Our target is 2-amino-4-hydroxy-6-hydroxymethyldihydropteridine pyrophosphokinase from Prevotellaceae, with this sequence: MLFLSIFTNFAQQRTKKATIVTKIIISLGSNTFPEQHIEQAICLLRQAFGELMVTRQLWTEPIGMESSCKFLNMLVMVSSARSMQQVQEELKRIEVLCGRKPEDKVKGTVVVDADLLLYNGTRCHLNDWQRDYVKILMAELDASYADFSASSDIV

We start from a minibinder of 68 residues: QLLFETAAERRERVARKYGFDEAGYRRGDRLIDEVWASGDPEAAYASFSADDQTFLMRQLKVELELLQ

The predicted pose of the binder on its target:
């Protein structure tokens, strides 16, 4: 394609200073109207971070919450120029927007958990990485990202 | 596993994909800066040698892929 077309596309996506985007991985979980709440969280993530790479959703049994309903879990990968702290703040905002309330913990209610699992190659929430659903969905995400990366040649 | 790649590691991998070593990447980066500073990017590009046009186009491809 002509230089001006490519440069204009680049200029629209970048400020004058070099912008470093990193890959981040977020886990979503809900045990309360989970299909609706997970969909809401996905929409909010797209608004905050742009294009998402998403996994399938898995039903899982609650751990340590004997009276809780089943969870619906998934992972999301995004590119972001935000710092780790900015990402974590946005995830807390999304949880509140989805309806998280202080009393939920006592009730065993999880409207939406949105947790940072990986930021720029660094693992967060290390205990979650031992969960079977995380292992399964990380493998799916790794395969999807490898395919995306291989097909992303700029001509 | 590409999931654990840092941004710096990804930049190096993508730059090498488009044929850069470190010196070539630095040259392409300087050319982007020159175009930005010109205020007339089409005229700046047209004034570059064919080799510099090639380096600049490669640099833009790297940067666009890195923004994905």
């Amino acid at each position: 394609m002509l230089f001006l077309s490519i440069f204009t596309n680049f200029a629209q996506q970048r400020t004058k200073k070099a912008t470093i985007v990193t890959k981040i991985i977020i886990s979503l979980g809900s045990n309360t109207f989970p299909e609706q709440h997970i969909e809401q969280a996905i929409c909010l993530l797209r608004q905050a971070f742009g294009e998402l790479m998403v996994t399938r959703q898995l039903w899982t049994e609650p751990i340590g919450m004997e009276s809780s309903c089943k969870f619906l879990n998934m992972l999301v990968m995004v590119s972001s120029a935000r710092s780790m702290q900015q990402v974590q703040e946005e995830l807390k905002r999304i949880e509140v927007l989805c309806g998280r309330k202080p009393e939920d913990k006592v009730k065993g209610t999880v409207v939406v958990d949105a947790d940072l699992l990986l930021y720029n190659g660094t693992r967060c929430h290390l205990n979650d990485w031992q969960r079977d659903y995380v292992k399964i969905l990380m493998a799916e995400l790794d395969a999807s990202y490898a395919d995306f990366s291989a097909s992303s040649d700029i001509v | 596993q590409l999931l654990f790649e840092t941004a710096a590691e990804r930049r190096e991998r993508v730059a090498r994909k488009y044929g850069f070593d470190e010196a070539g990447y630095r040259r392409g980066d300087r050319l982007i800066d020159e175009v930005w500073a010109s205020g007339d990017p089409e005229a700046a590009y047209a004034s570059f040698s064919a080799d510099d046009q090639t380096f600049l186009m490669r640099q833009l491809k790297v940067e666009l892929e890195l923004l994905q």

The site has two main parts. The target's N-terminal helix displays F3, I6, F7 and F10, which meet binder helices 2, 3 and 4. Elsewhere, the binder's opening loop sets L3 against target I25, M77, M138 and L141, and F4 against target L118, R123 and W129. Every structure and effect here is a model's prediction, untested by experiment. Each candidate is compared with the baseline, our best design so far.

We begin with A7N and D29E, and the candidate is predicted to bind better. At the start of helix 1, the new asparagine keeps alanine's backbone hydrogen bond to target N120 and adds one to the backbone of target V21. Position 29 makes no steady contact either way, so the asparagine is the likelier contributor. Both mutations enter the baseline.

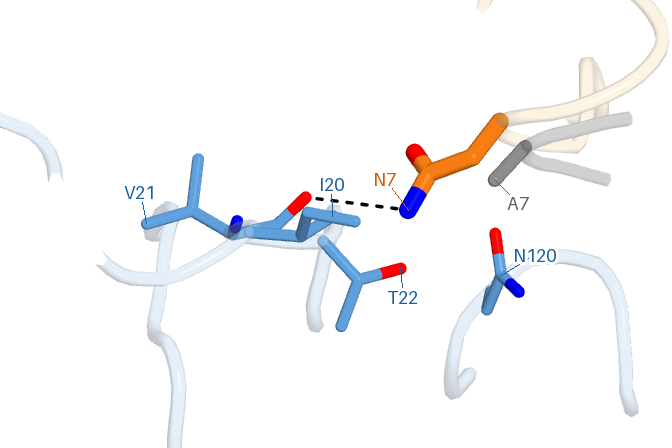
A7N is shown with target I20, V21, T22 and N120, with the old side chain gray, the new one orange and target residues blue. In every panel, a dashed line is a polar contact in that particular model; the text goes by what most predictions agree on, which may be fewer bonds.

With T6Q and Y18L, predicted binding is far worse. Binder T6 had rested on target N120, while Y18 has no steady contact in this baseline. The candidate cannot be placed reliably on the target, so contacts cannot tell us why it suffers.

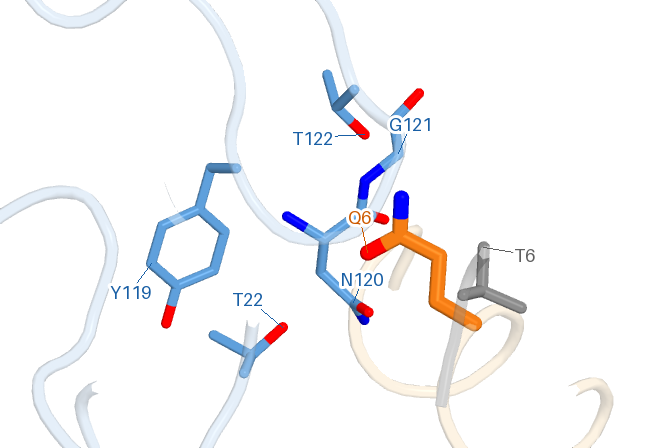
T6Q is overlaid on the earlier pose, near target T22, N120 and G121.

G24F with Y45W is also predicted to bind far worse. Binder Y45, in helix 3, had lain against target F3, and G24 had no steady partner. No trustworthy pose emerges. The added bulk might disturb the binder's own packing, but that is a guess.

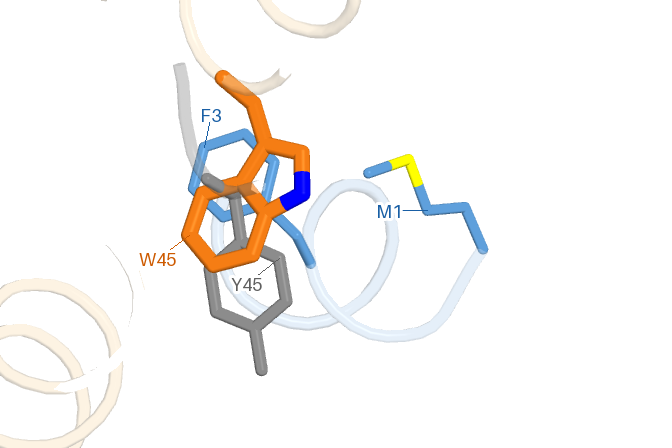
Y45W is shown beside target M1 and F3.

Next come V35F and L56M, which are predicted to bind worse. In helix 2, binder F35 reaches target F3 and F10 as well as valine's partner, F7. In helix 4, position 56 switches from target F3 to F10, and binder P41, M57 and L60 lose F3 too. The larger ring may displace neighbors that already fit.

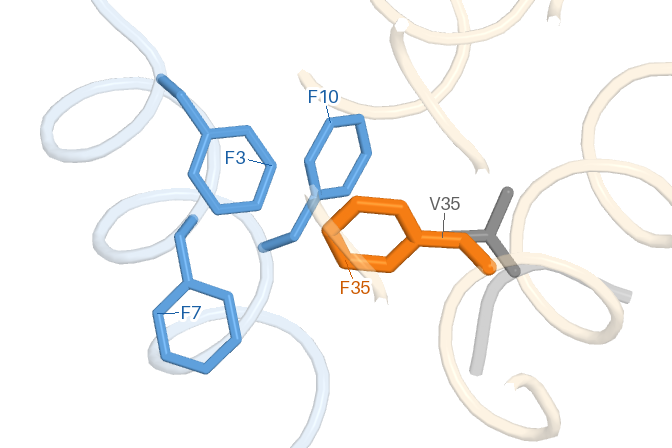
V35F is shown among target F3, F7 and F10.

The candidate with Q1S and I32V is predicted to bind better. Binder S1 hydrogen-bonds to target D142, as glutamine did through its backbone, and V32 in helix 2 keeps isoleucine's contact with target F10. With the partners unchanged, the gain has no clear explanation. We carry both mutations forward.

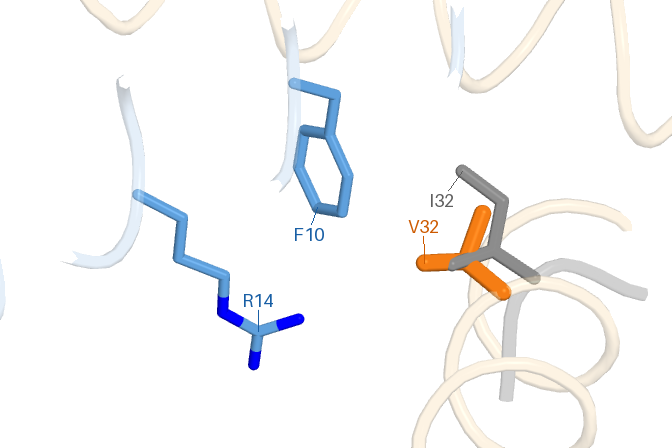
I32V is shown with target F10 and R14.

For L2R and F4M, the prediction is far worse binding. Binder position 2 loses target Y145, and position 4 leaves target L118, R123 and W129 for M84. A flexible methionine may be a poor substitute for a flat ring there, though the arginine could share the blame.

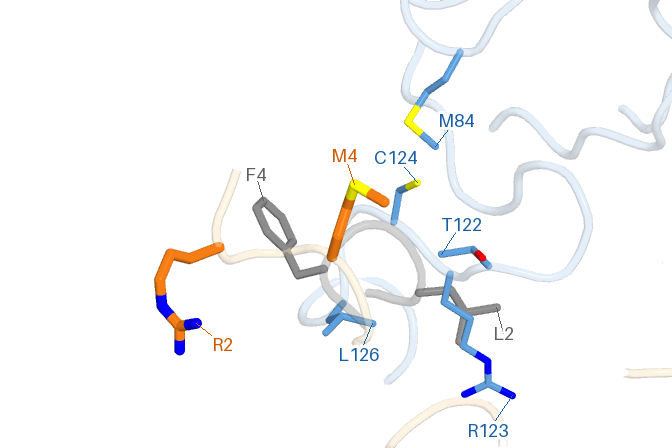
F4M and L2R are shown near target M84, R123 and L126, with the old binder overlaid on the new pose.

K61R and L67R, both in helix 4, leave predicted binding about the same. Binder R61 settles against target I154, which lysine only grazed. R67 keeps target Q13 and hydrogen-bonds with target K17, but gives up F10 and brings its positive charge near target R14. Gains and losses may cancel, and the baseline stands.

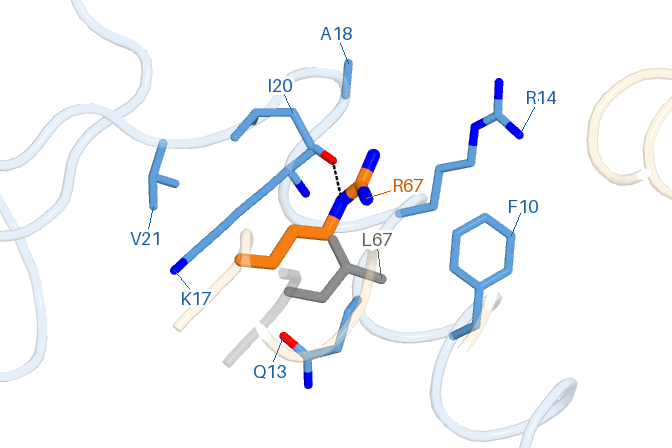
L67R is shown with target F10, Q13, R14 and K17.

Y18I with E63V is predicted to bind far worse. Binder E63 had leaned on target F10, and Y18 had no steady contact. Without a credible pose we cannot trace the cause, although both new residues branch at the beta carbon, which helices tend to disfavor.

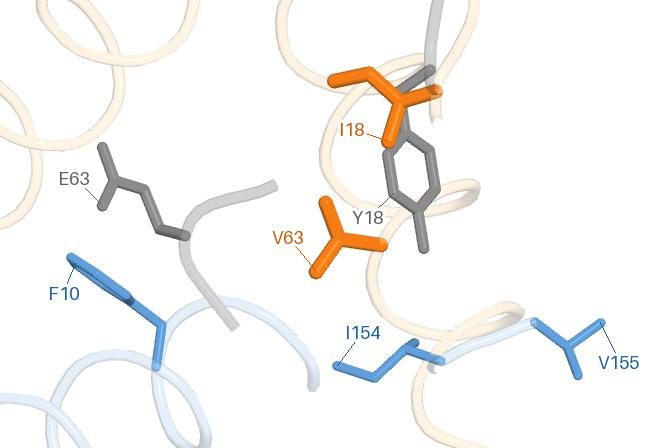
E63V and Y18I are overlaid on the earlier pose, with target F10, I154 and V155.

Now take N7L and Q68Y, where predicted binding is worse. Binder L7 touches target I20 and T22 and keeps the backbone bond to N120, but its hydrocarbon side chain cannot replace the hydrogen bond to V21. At the binder's C-terminus, position 68 moves from target I154 to Q13, and neighboring L67 loses target F10 and R14. Either change could be costly.

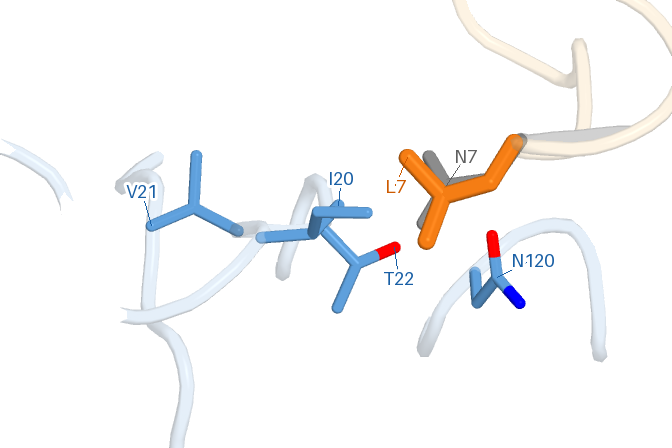
N7L is shown with target I20, V21, T22 and N120.

The pair W36H and Y45R is predicted to bind worse. In helix 2, binder W36 had spanned target F10, A11 and R14, whereas histidine reaches only F7. Binder R45 still touches target F3, but without an aromatic ring. Both mutations plausibly cover this hydrophobic face less well.

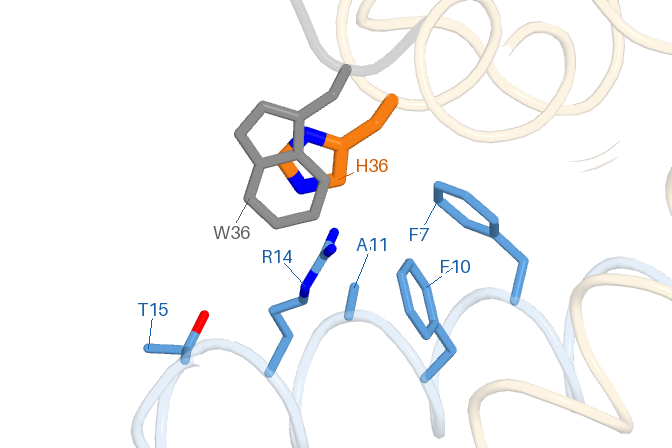
W36H is shown with target F7, F10, A11 and R14.

L60K and Q68M give worse predicted binding. Binder L60, in helix 4, had contacted target F3, I6, F7 and F10, and lysine retains only I6 and F10. Binder M68 trades target I154 for F148, S152 and a backbone bond to K23, and the pose shifts. A charge probably fits poorly in such a nonpolar cluster.

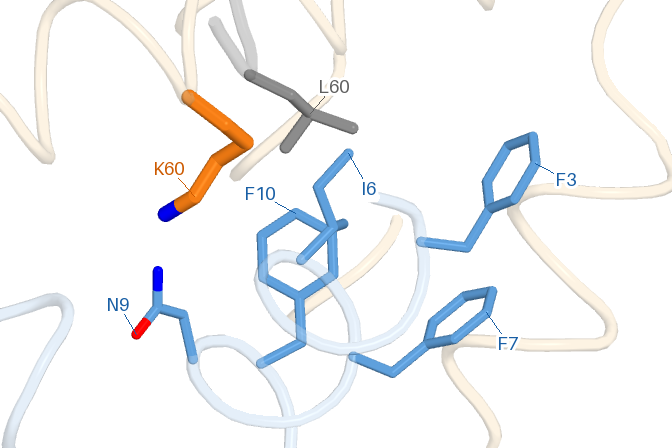
L60K is shown among target F3, I6, F7 and F10.

With L2A and T6D, predicted binding is essentially unchanged. Binder A2 still meets target Y145, and D6 still meets target N120. These loop contacts apparently do not require the original side chains. We keep the baseline.

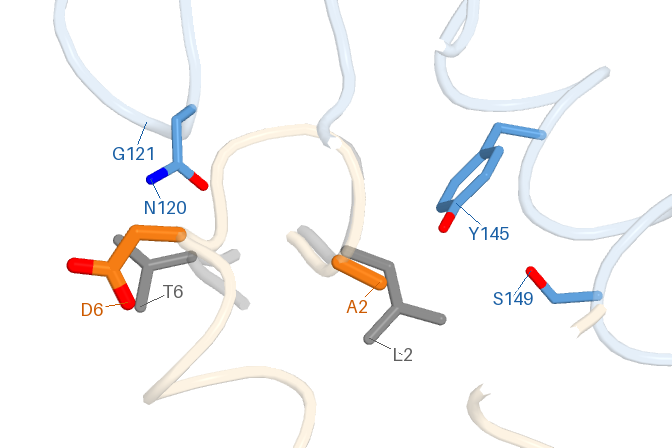
L2A and T6D are shown with target N120, G121, Y145 and S149.

L2G together with L56A is predicted to bind worse. Binder G2 loses target Y145, though it gains a backbone bond to K23, and A56 only brushes target F3, which leucine had covered. Alanine was tolerated at position 2, so the cost may come from losing that side chain altogether, from thinner packing at 56, or both.

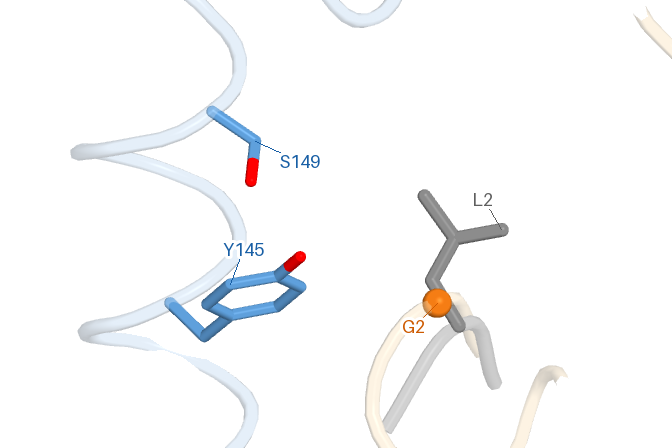
L2G is shown near target Y145 and S149.

K17F and P41K make little difference to predicted binding. In helix 1, binder position 17 loses its salt bridge to target D153. In helix 3, K41 keeps target F7 but lets go of F3. Neither lost contact looks essential, and the baseline stays.

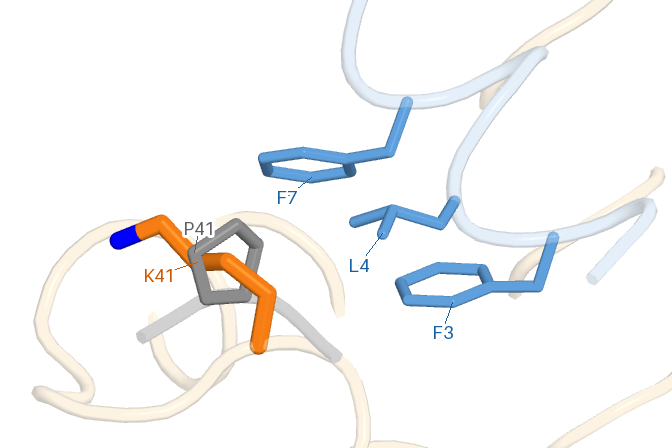
P41K is shown with target F3, L4 and F7.

Combining F4I and W36Y gives far worse predicted binding. Binder I4 loses target L118 and W129 and hardly reaches R123, while Y36 still covers target F10 and R14, exchanging A11 for F7. As with methionine earlier, suspicion falls on the missing ring at position 4, though that mutation is never tested alone.

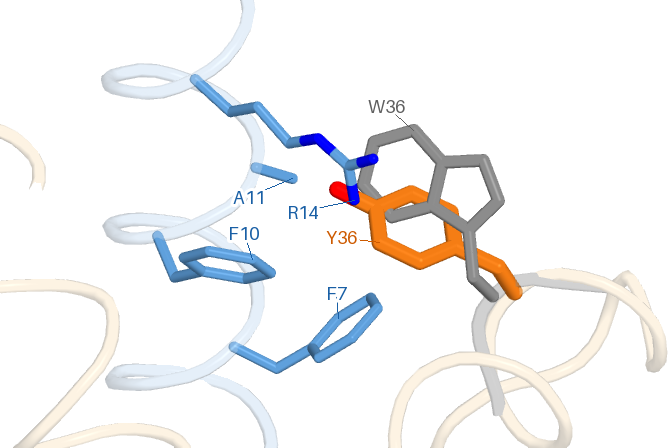
W36Y is shown with target F7, F10, A11 and R14, with the old binder overlaid on the new pose.

F20L with L67W is predicted to bind better. Binder position 20, in a loop, has no steady contact before or after. W67 keeps target F10, Q13 and R14, and exchanges K17 for A18 and T19. Its broad, uncharged ring plausibly suits this surface better than leucine or arginine. Meanwhile binder N7 moves its hydrogen bond from target V21 to T22, and Y18 packs against target I154. Both mutations join the baseline.

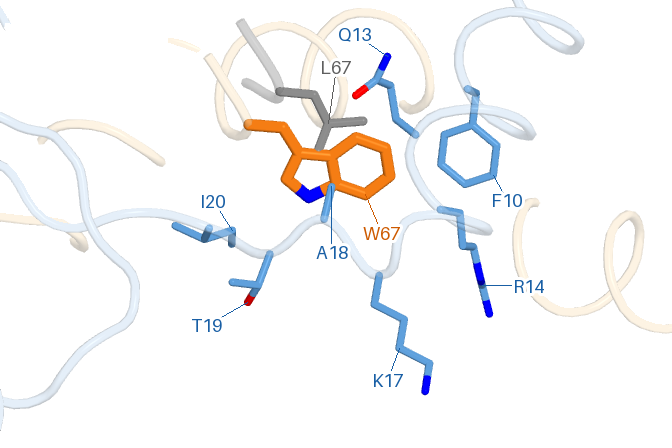
L67W is shown with target F10, Q13, R14, A18 and T19.

For P41W and L60V, predicted binding is worse. Binder W41 leaves target F3 and spreads over F7, F10 and A11, while binder W36 loses F7 and F10, perhaps crowded out. The shorter V60 no longer reaches target F3 or I6. Neither mutation is kept.

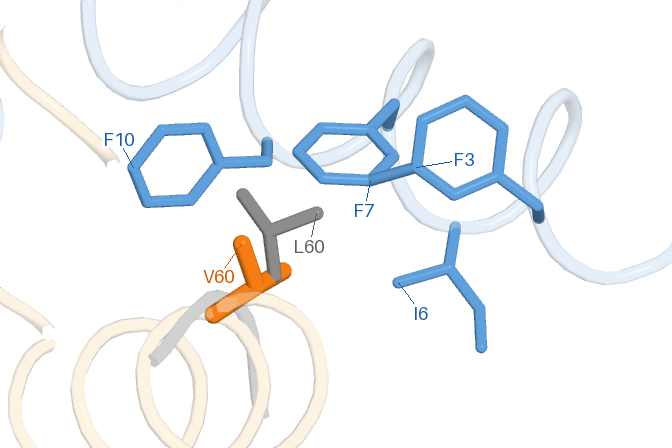
L60V is shown among target F3, I6, F7 and F10.

The best design therefore carries Q1S, A7N, F20L, D29E, I32V and L67W. It has a confidently modelled interface and is predicted to bind far better than the start: SLLFETNAERRERVARKYGLDEAGYRRGERLVDEVWASGDPEAAYASFSADDQTFLMRQLKVELELWQ

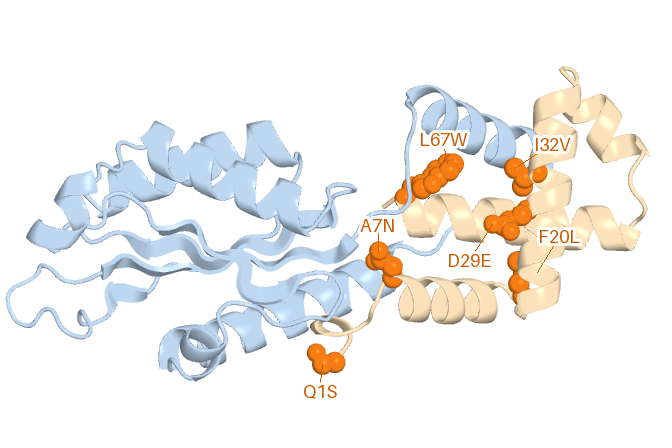
The final complex has the target in pale blue and the binder in pale orange, with side chains that differ from the start as orange spheres.

So what does this target want? Since the mutations come in pairs, the lessons for single positions are inferences. The predictions favor a close hydrophobic fit around target F3, I6, F7 and F10, with leucines at binder 56 and 60, valines at 32 and 35, and aromatic W36 and Y45. They favor tryptophan at 67, where that target helix gives way to a loop. At the binder's other end, they favor phenylalanine at 4, beside the unvaried L3, and a hydrogen-bonding asparagine at 7. Y18 is worth keeping, since both candidates replacing it fare far worse.

Binder positions 2, 6, 17, 41 and 61 tolerate some substitutions, though not necessarily any. The predictions argue against removing the ring at 4, putting a charge at 60, shortening 56 or 60, and crowding large rings into 35 or 41, where extra reach comes with lost packing nearby.